Student: The target is an IDEAL domain-containing protein from Bacillaceae: MTVNHGGSLGMNYFLSYINLILVSRNCSLKQARDLTMELFFKNNIDQYGKETYERFMEAYRELEQKEV

The starting nanobody, numbered sequentially along its chain, is: DVQLVESGGGLVQAGGSLRLSCAASGFTFSDYDMYWGRQAPGKGREWVSGIIWNGDVTAYASSVKGRFTISRDNAKNTLYLQMNNLKPEDTALYYCVKKKDKGTSLRLKNDGLYYWGQGTQVTVSS

This is the structural model for those sequences.
Amino acid sequence: MTVNHGGSLGMNYFLSYINLILVSRNCSLKQARDLTMELFFKNNIDQYGKETYERFMEAYRELEQKEV
Amino acid sequence: DVQLVESGGGLVQAGGSLRLSCAASGFTFSDYDMYWGRQAPGKGREWVSGIIWNGDVTAYASSVKGRFTISRDNAKNTLYLQMNNLKPEDTALYYCVKKKDKGTSLRLKNDGLYYWGQGTQVTVSS
């Protein structure tokens, strides 16, 4: 996966990112979260700053609520 | 009306290449994530690749990773799939796929959340 944004990424970016993994890998939402941590964040919450990680977690929680 | 028109399929020998195109109309193409799907004879639909709305992020099924490349040209409202090193197992009807909504969760099994084109046939001979 390739990231071309240079600044802080919004919640909608991560909604698209997680959905892309869900569709392409036919995996669970939790698996998509873990893959995003590995592939995008390099298993480092601070990879792109805490604000970016917070936007990712907001997107994940939004998707989690809709699945329930 | 959303229209997705695939082209570029054909008969090719194993190891060969094809480039598929999808002309999109009836919506603001640059606002939507897009996907390629396929269906081999006698089998269910399979997701192949996806690309987010601005083109920054792509993903691939494990069976095609390293051989297929998805891209988009938002100025031309066109989605592409470059397929290299084709194998007989790649023989299928290939579909351009658009998510109906911009940002809600999706399950691969819920076809009602997507528009699928008519498909273009790819046949890979030994």
């Amino acid at each position: 996966m390739t990231v071309n944004h240079g600044g802080s990424l919004g919640m909608n970016y991560f909604l698209s990112y997680i959905n892309l993994i869900l569709v392409s890998r036919n995996c669970s939402l939790k698996q998509a979260r873990d893959l995003t941590m590995e592939l995008f964040f390099k298993n480092n919450i601070d990879q792109y700053g805490k604000e970016t990680y917070e936007r990712f977690m907001e997107a994940y929680r939004e998707l989690e609520q809709k699945e329930v | 009306d959303v229209q997705l028109v695939e082209s570029g399929g054909g008969l090719v020998q194993a190891g060969g290449s094809l480039r598929l195109s999808c002309a999109a109309s009836g919506f603001t193409f640059s606002d939507y994530d897009m996907y390629w799907g396929r269906q081999a004879p006698g089998k269910g639909r399979e997701w192949v690749s996806g690309i987010i709305w601005n083109g920054d992020v792509t993903a691939y099924a494990s069976s095609v990773k390293g051989r297929f490349t998805i891209s988009r040209d938002n100025a031309k409202n066109t989605l592409y799939l470059q397929m290299n090193n084709l194998k007989p197992e790649d023989t299928a009807l290939y579909y351009c796929v658009k998510k109906k909504d911009k940002g809600t969760s999706l399950r691969l099994k819920n076809d009602g959340l997507y528009y699928w084109g008519q498909g273009t046939q790819v046949t890979v001979s030994s």

Tutor: Every structure and change in binding here is a prediction rather than a measurement.

Student: Does the first step, I51M in CDR2, cost us anything in binding?

Tutor: No, predicted binding holds. Methionine, like isoleucine, only grazes the target's L20, and the binder's L108 loses contact with target L22. The parent sequence, our best so far, stays unchanged.

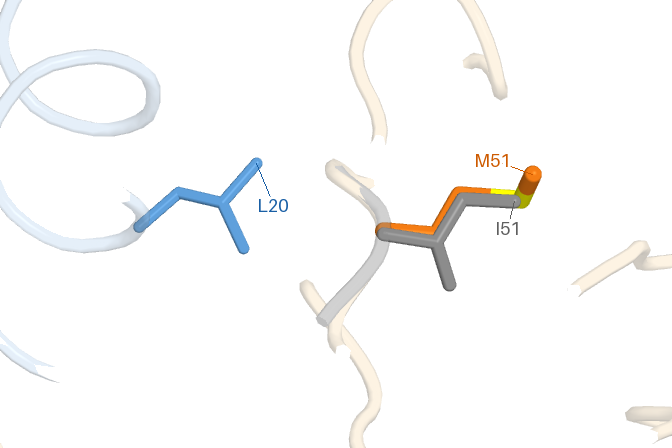
I51M beside target L20, with the old side chain gray, the new one orange and target residues blue. Only one of the repeated predictions is pictured each time, with dashes for its possible hydrogen bonds; the text goes by what most predictions agree on, which may be fewer bonds.

Student: Is I51W worth pursuing?

Tutor: No, it is predicted to bind worse. The light touch on target L20 gives way to an uncertain placement. Perhaps this position accepts a flexible chain but lacks room for a bulky ring.

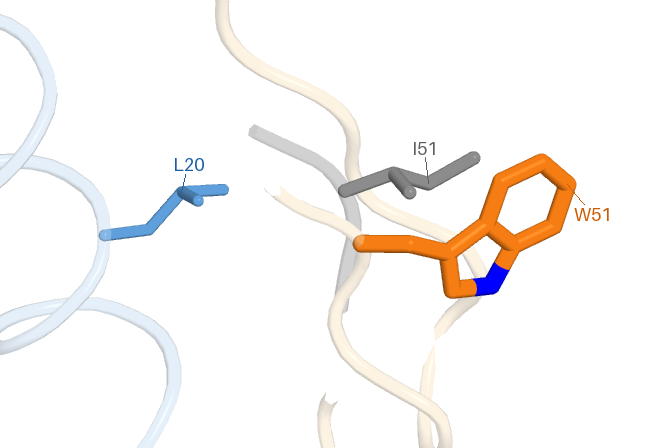
I51W beside target L20.

Student: Is binding worse or better with T104V/G112D in CDR3?

Tutor: Neither, by prediction. T104 rests against target K66, whereas valine only brushes target N19, L63 and K66. Position 112 makes no lasting contact either way. Neither mutation is kept.

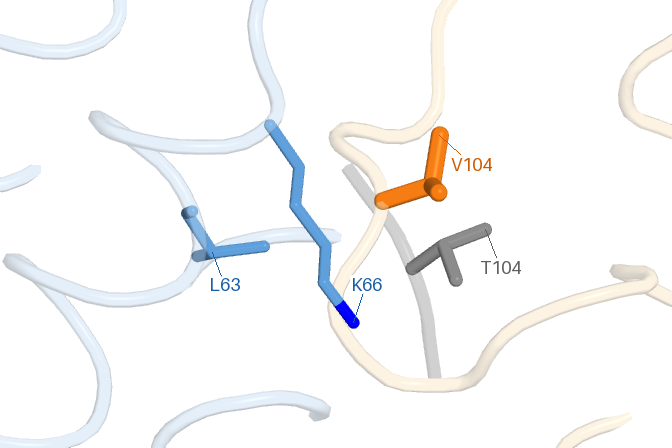
T104V with target L63 and K66.

Student: Does G50F in CDR2 cost us anything?

Tutor: Yes, predicted binding drops. G50 lies just within reach of target L20 and S24, and the phenylalanine variant cannot be placed reliably. A large ring probably crowds that helix.

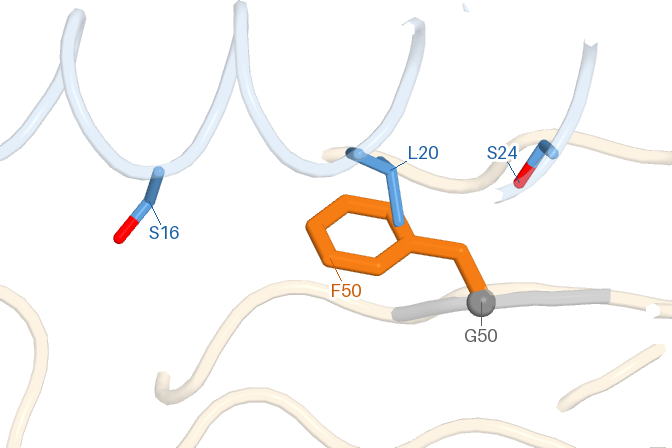
G50F laid onto the parent's pose, with target S16, L20 and S24.

Student: Is G103A in CDR3 worth pursuing?

Tutor: Not for binding, which is predicted to stay level. Glycine has no stable contact, and the added methyl merely skims target L15, L63 and K66.

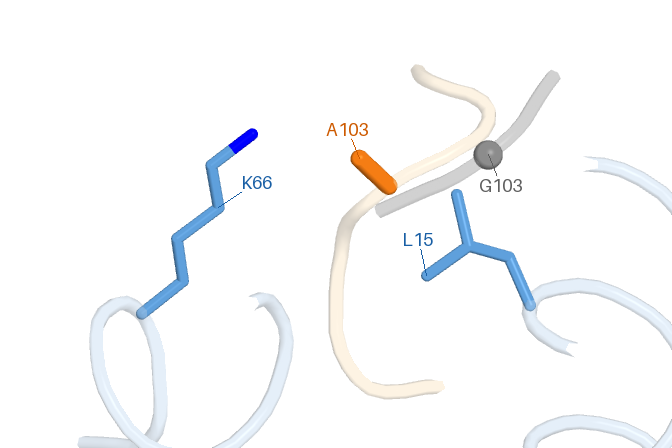
G103A with target L15 and K66.

Student: Is binding worse or better with D33Y in CDR1?

Tutor: Worse, in the prediction. D33 hydrogen-bonds to target S16, while the tyrosine variant has no dependable placement. A short carboxylate suits a serine hydroxyl, and a long aromatic side chain probably cannot reproduce that geometry.

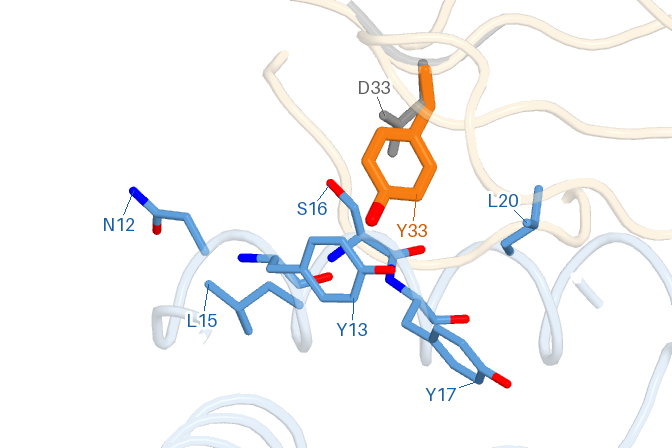
D33Y laid onto the parent's pose, with target residues including Y13, S16 and L20.

Student: Do we lose any binding with G103Y/D111S in CDR3?

Tutor: No, predicted binding improves, and this becomes the parent sequence. Where glycine has no steady partner, Y103 lies against target M11, L15, E62 and K66. The binder's W53 also gains contact with target N12 and Y13, although contacts with target M1 and L22 are lost elsewhere. Position 111 stays unengaged. The ring plausibly helps by covering nonpolar side chains and the carbon stems of charged ones, but this step cannot separate the two mutations.

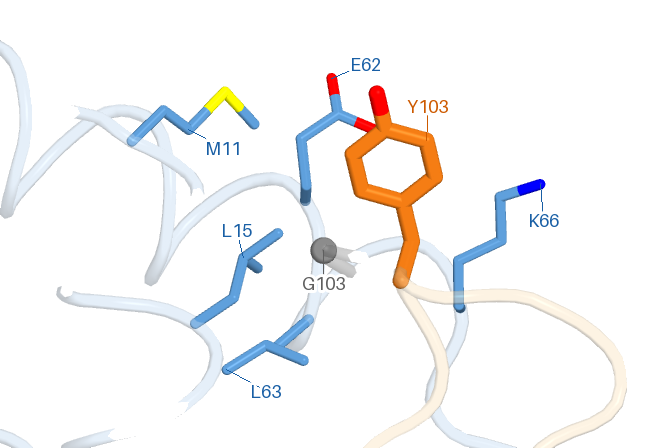
G103Y, with the old binder laid onto the new pose, among target M11, L15, E62, L63 and K66.

Student: Is D33S worth pursuing?

Tutor: No, it is predicted to bind far worse. D33 both hydrogen-bonds to and rests against target S16, and with serine the binding arrangement becomes uncertain. Since a small replacement and a large one both do worse, aspartate's particular reach and charge seem to matter.

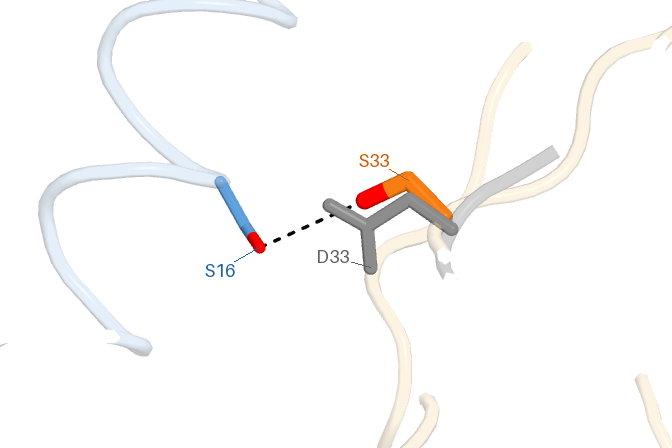
D33S beside target S16.

Student: Is binding worse or better with W53L in CDR2?

Tutor: Far worse, as modelled. Tryptophan spans target N12 and Y13, while leucine holds only Y13. The binder's K102 picks up target N12, but D33 loses its hydrogen bond to target S16. The broad ring may both cover the helix and steady that neighbouring bond.

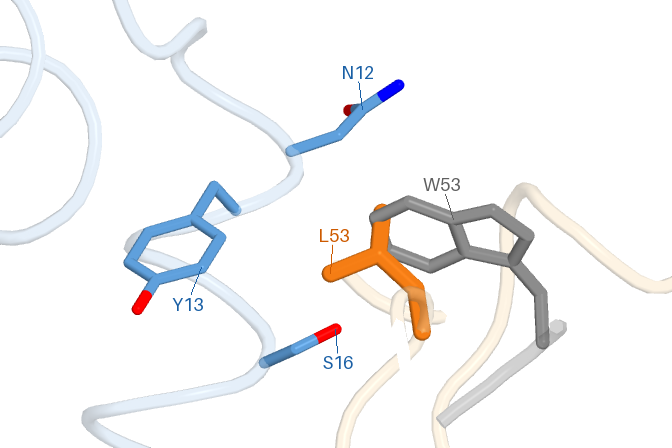
W53L with target N12, Y13 and S16.

Student: Does I52L/S105Y cost us anything?

Tutor: Yes, predicted binding falls. In CDR2, L52 keeps isoleucine's contacts with target S16 and L20 and adds Y13 and Y17. In CDR3, Y105 keeps target L63 and adds L22. Meanwhile, target N12 loses the binder's W53 and gains Y103. Broader contact need not mean a better fit, and neither mutation can be blamed alone.

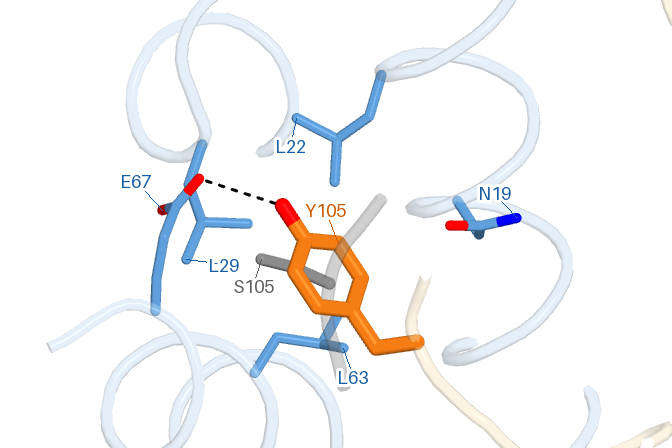
S105Y with target N19, L22, L29, L63 and E67.

Student: Is Y35W/Y103S worth pursuing?

Tutor: Not for binding; the prediction is about the same. In CDR1, W35 meets target V23 as tyrosine does. S103 gives up the ring's patch, retaining a faint touch on target K66, and the binder's W53 loses target N12 and Y13. The contacts don't explain why these losses are tolerated, which cautions against calling Y103 essential. The parent sequence keeps both tyrosines.

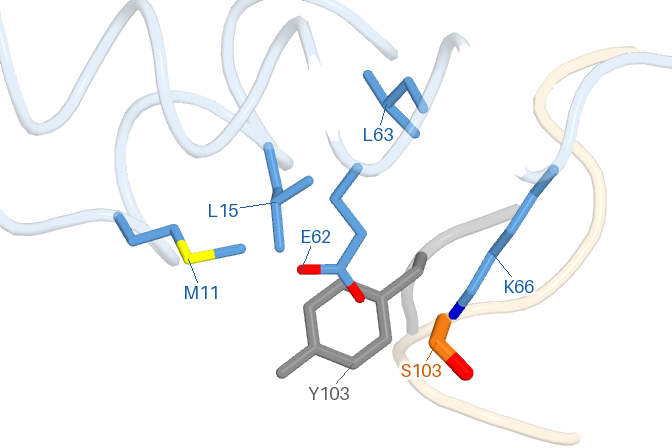
Y103S with target M11, L15, E62, L63 and K66.

Student: Is binding worse or better with V57L in CDR2?

Tutor: Better, by prediction, so L57 joins the parent sequence. Valine sits against target L20, and leucine reaches Y17 as well. The extra carbon seems to let it fill out a hydrophobic patch formed by neighbouring turns of the helix.

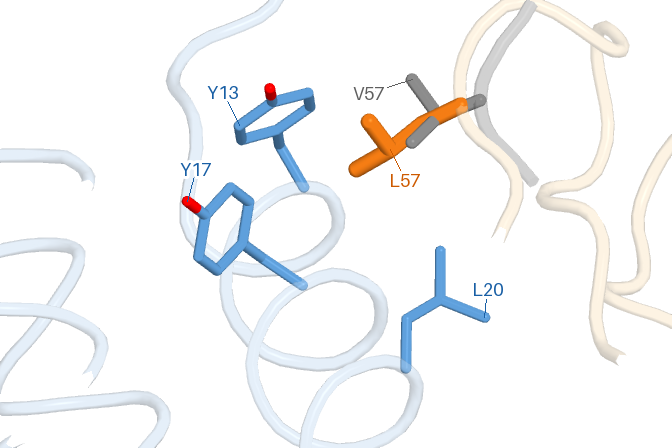
V57L with target Y13, Y17 and L20.

Student: Does Y35L cost us anything?

Tutor: Yes, binding is expected to weaken. Leucine loses tyrosine's contact with target V23. The binder's D56 and T58 gain backbone hydrogen bonds to target N4 and T2, and L57 meets target V3, apparently without compensating. Tyrosine and tryptophan both reach V23, suggesting that position 35 needs an aromatic's length.

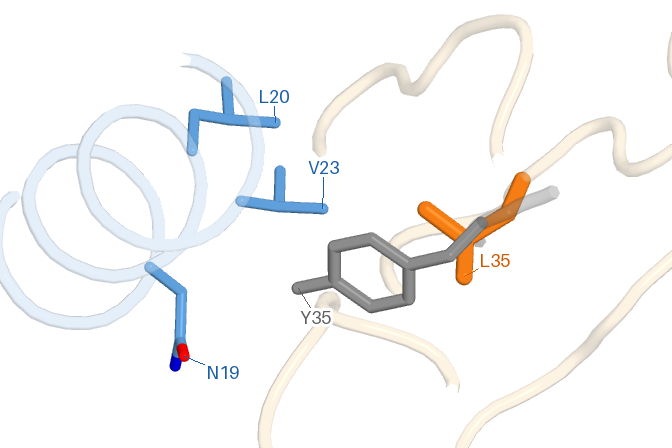
Y35L with target N19, L20 and V23.

Student: Is D31T in CDR1 worth pursuing?

Tutor: No, it is predicted to bind far worse. Neither residue contacts the target consistently, yet the binder's Y35 loses target V23, and its S105 loses a hydrogen bond to target E67. Direct contacts don't explain this; D31 may help shape its loop.

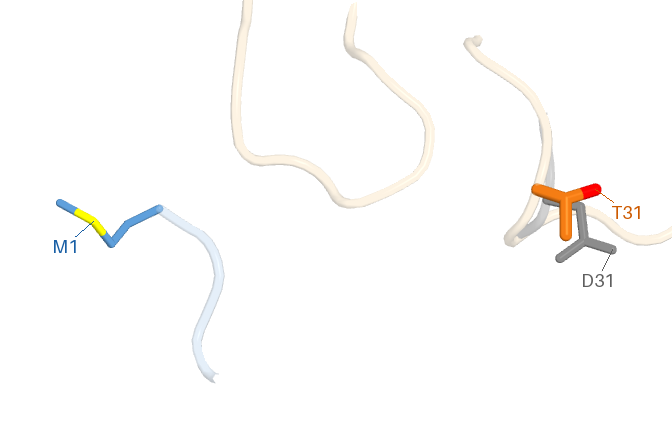
D31T with target M1.

Student: Is binding worse or better with K102Y in CDR3?

Tutor: Neither, as computed. Tyrosine settles against target N12 and L15, which lysine only brushes, and the binder's L106 gains target L22. The added contact brings no evident benefit, so K102 stays.

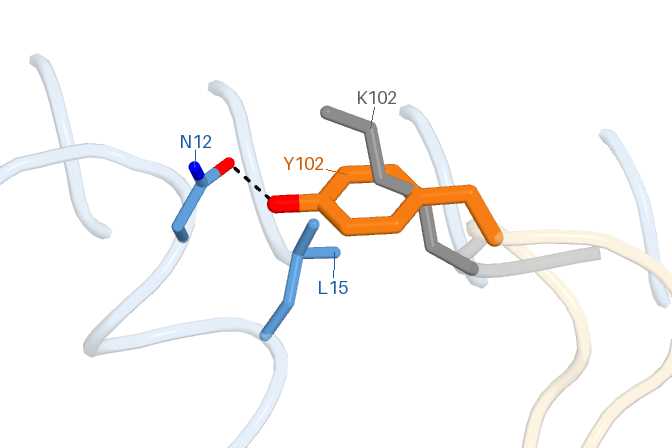
K102Y with target N12 and L15.

Student: Is there a binding cost to L106M in CDR3?

Tutor: No, it gains predicted binding and enters the parent sequence. Methionine preserves leucine's backbone hydrogen bond and packing with target N19, and extends to V23. Its flexible, unbranched chain may follow the helix surface more easily. The binder's D101 and K102 also gain contact with target K66 and L15, respectively, while S105 loses its hydrogen bond to target E67.

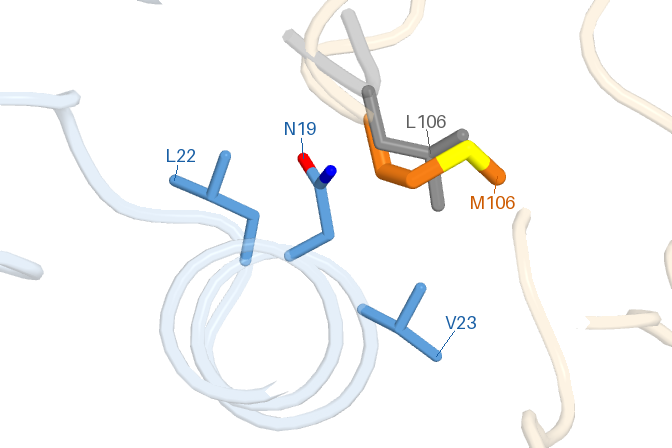
L106M with target N19, L22 and V23.

Student: Is D56Q in CDR2 worth pursuing?

Tutor: Not for binding, which is modelled as about the same. Neither side chain has a steady partner on the target. The binder's S105 regains its bond to target E67, while D101 loses its packing against target K66. We keep D56.

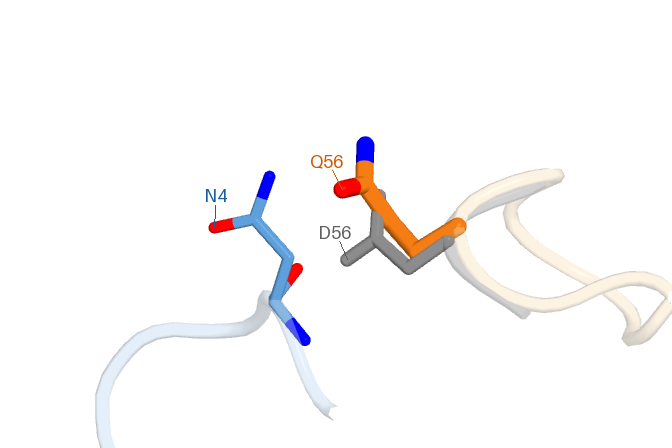
D56Q with target N4.

Student: Is binding worse or better with S105T?

Tutor: Far worse, the prediction says. Serine sits lightly among target N19, L22, L63 and E67, whereas threonine presses against L22 and L63. Contacts appear around target V23 and S24, but the binder's Y35 loses V23, D101 loses its packing against target K66, and K102 loses a hydrogen bond to target N12. The extra methyl may shift the loop in a tight spot, which would also fit the setback with I52L/S105Y.

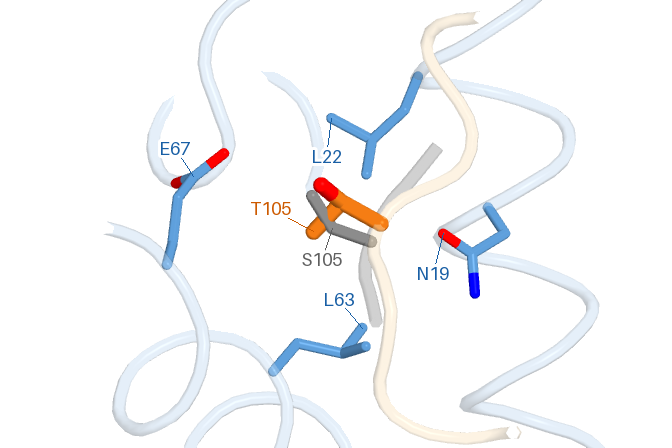
S105T with target N19, L22, L63 and E67.

Student: Which design comes out best overall?

Tutor: The one carrying V57L/G103Y/L106M/D111S. It is predicted to bind far better than the start, with a confidently modelled interface: DVQLVESGGGLVQAGGSLRLSCAASGFTFSDYDMYWGRQAPGKGREWVSGIIWNGDLTAYASSVKGRFTISRDNAKNTLYLQMNNLKPEDTALYYCVKKKDKYTSMRLKNSGLYYWGQGTQVTVSS

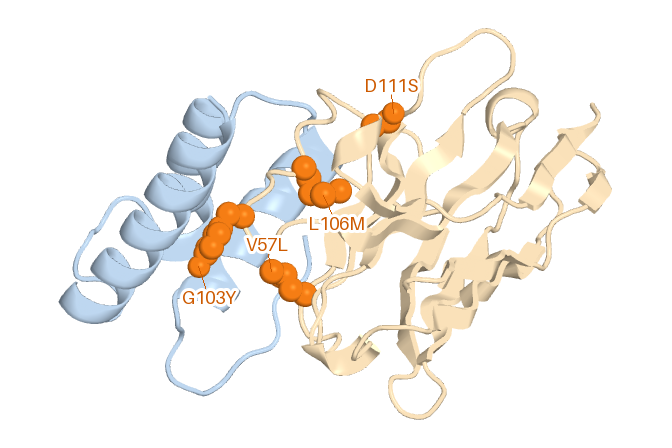
The final complex, with the target pale blue, the binder pale orange and the side chains of V57L/G103Y/L106M/D111S as orange spheres.

Student: What does this target want from a binder?

Tutor: The predictions favor hydrophobic cover along the target's helix from N12 to V23, supported by well-placed polar contacts. The binder's I52, L57 and A59 gather around target L20, and leucine at 57 also reaches target Y17. Target V23 is met by an aromatic at binder position 35, framework W47 and a flexible methionine at 106. Tryptophan at 53 covers target N12 and Y13.

On the polar side, they favor aspartate at 33 for its hydrogen bond to target S16. The final model also has hydrogen bonds from the binder's K102 to target N12 and from the M106 backbone to target N19, plus salt bridges from the binder's D101 and R107 to target K66 and E67. Tyrosine at 103 spans target M11, L15, E62 and K66, though its own contribution is never isolated.

They argue against bulky rings at binder positions 50 and 51, leucine in place of the aromatics at 35 and 53, and enlarging S105. They also favor leaving D33 and D31 alone, even though D31 has no steady contact with the target.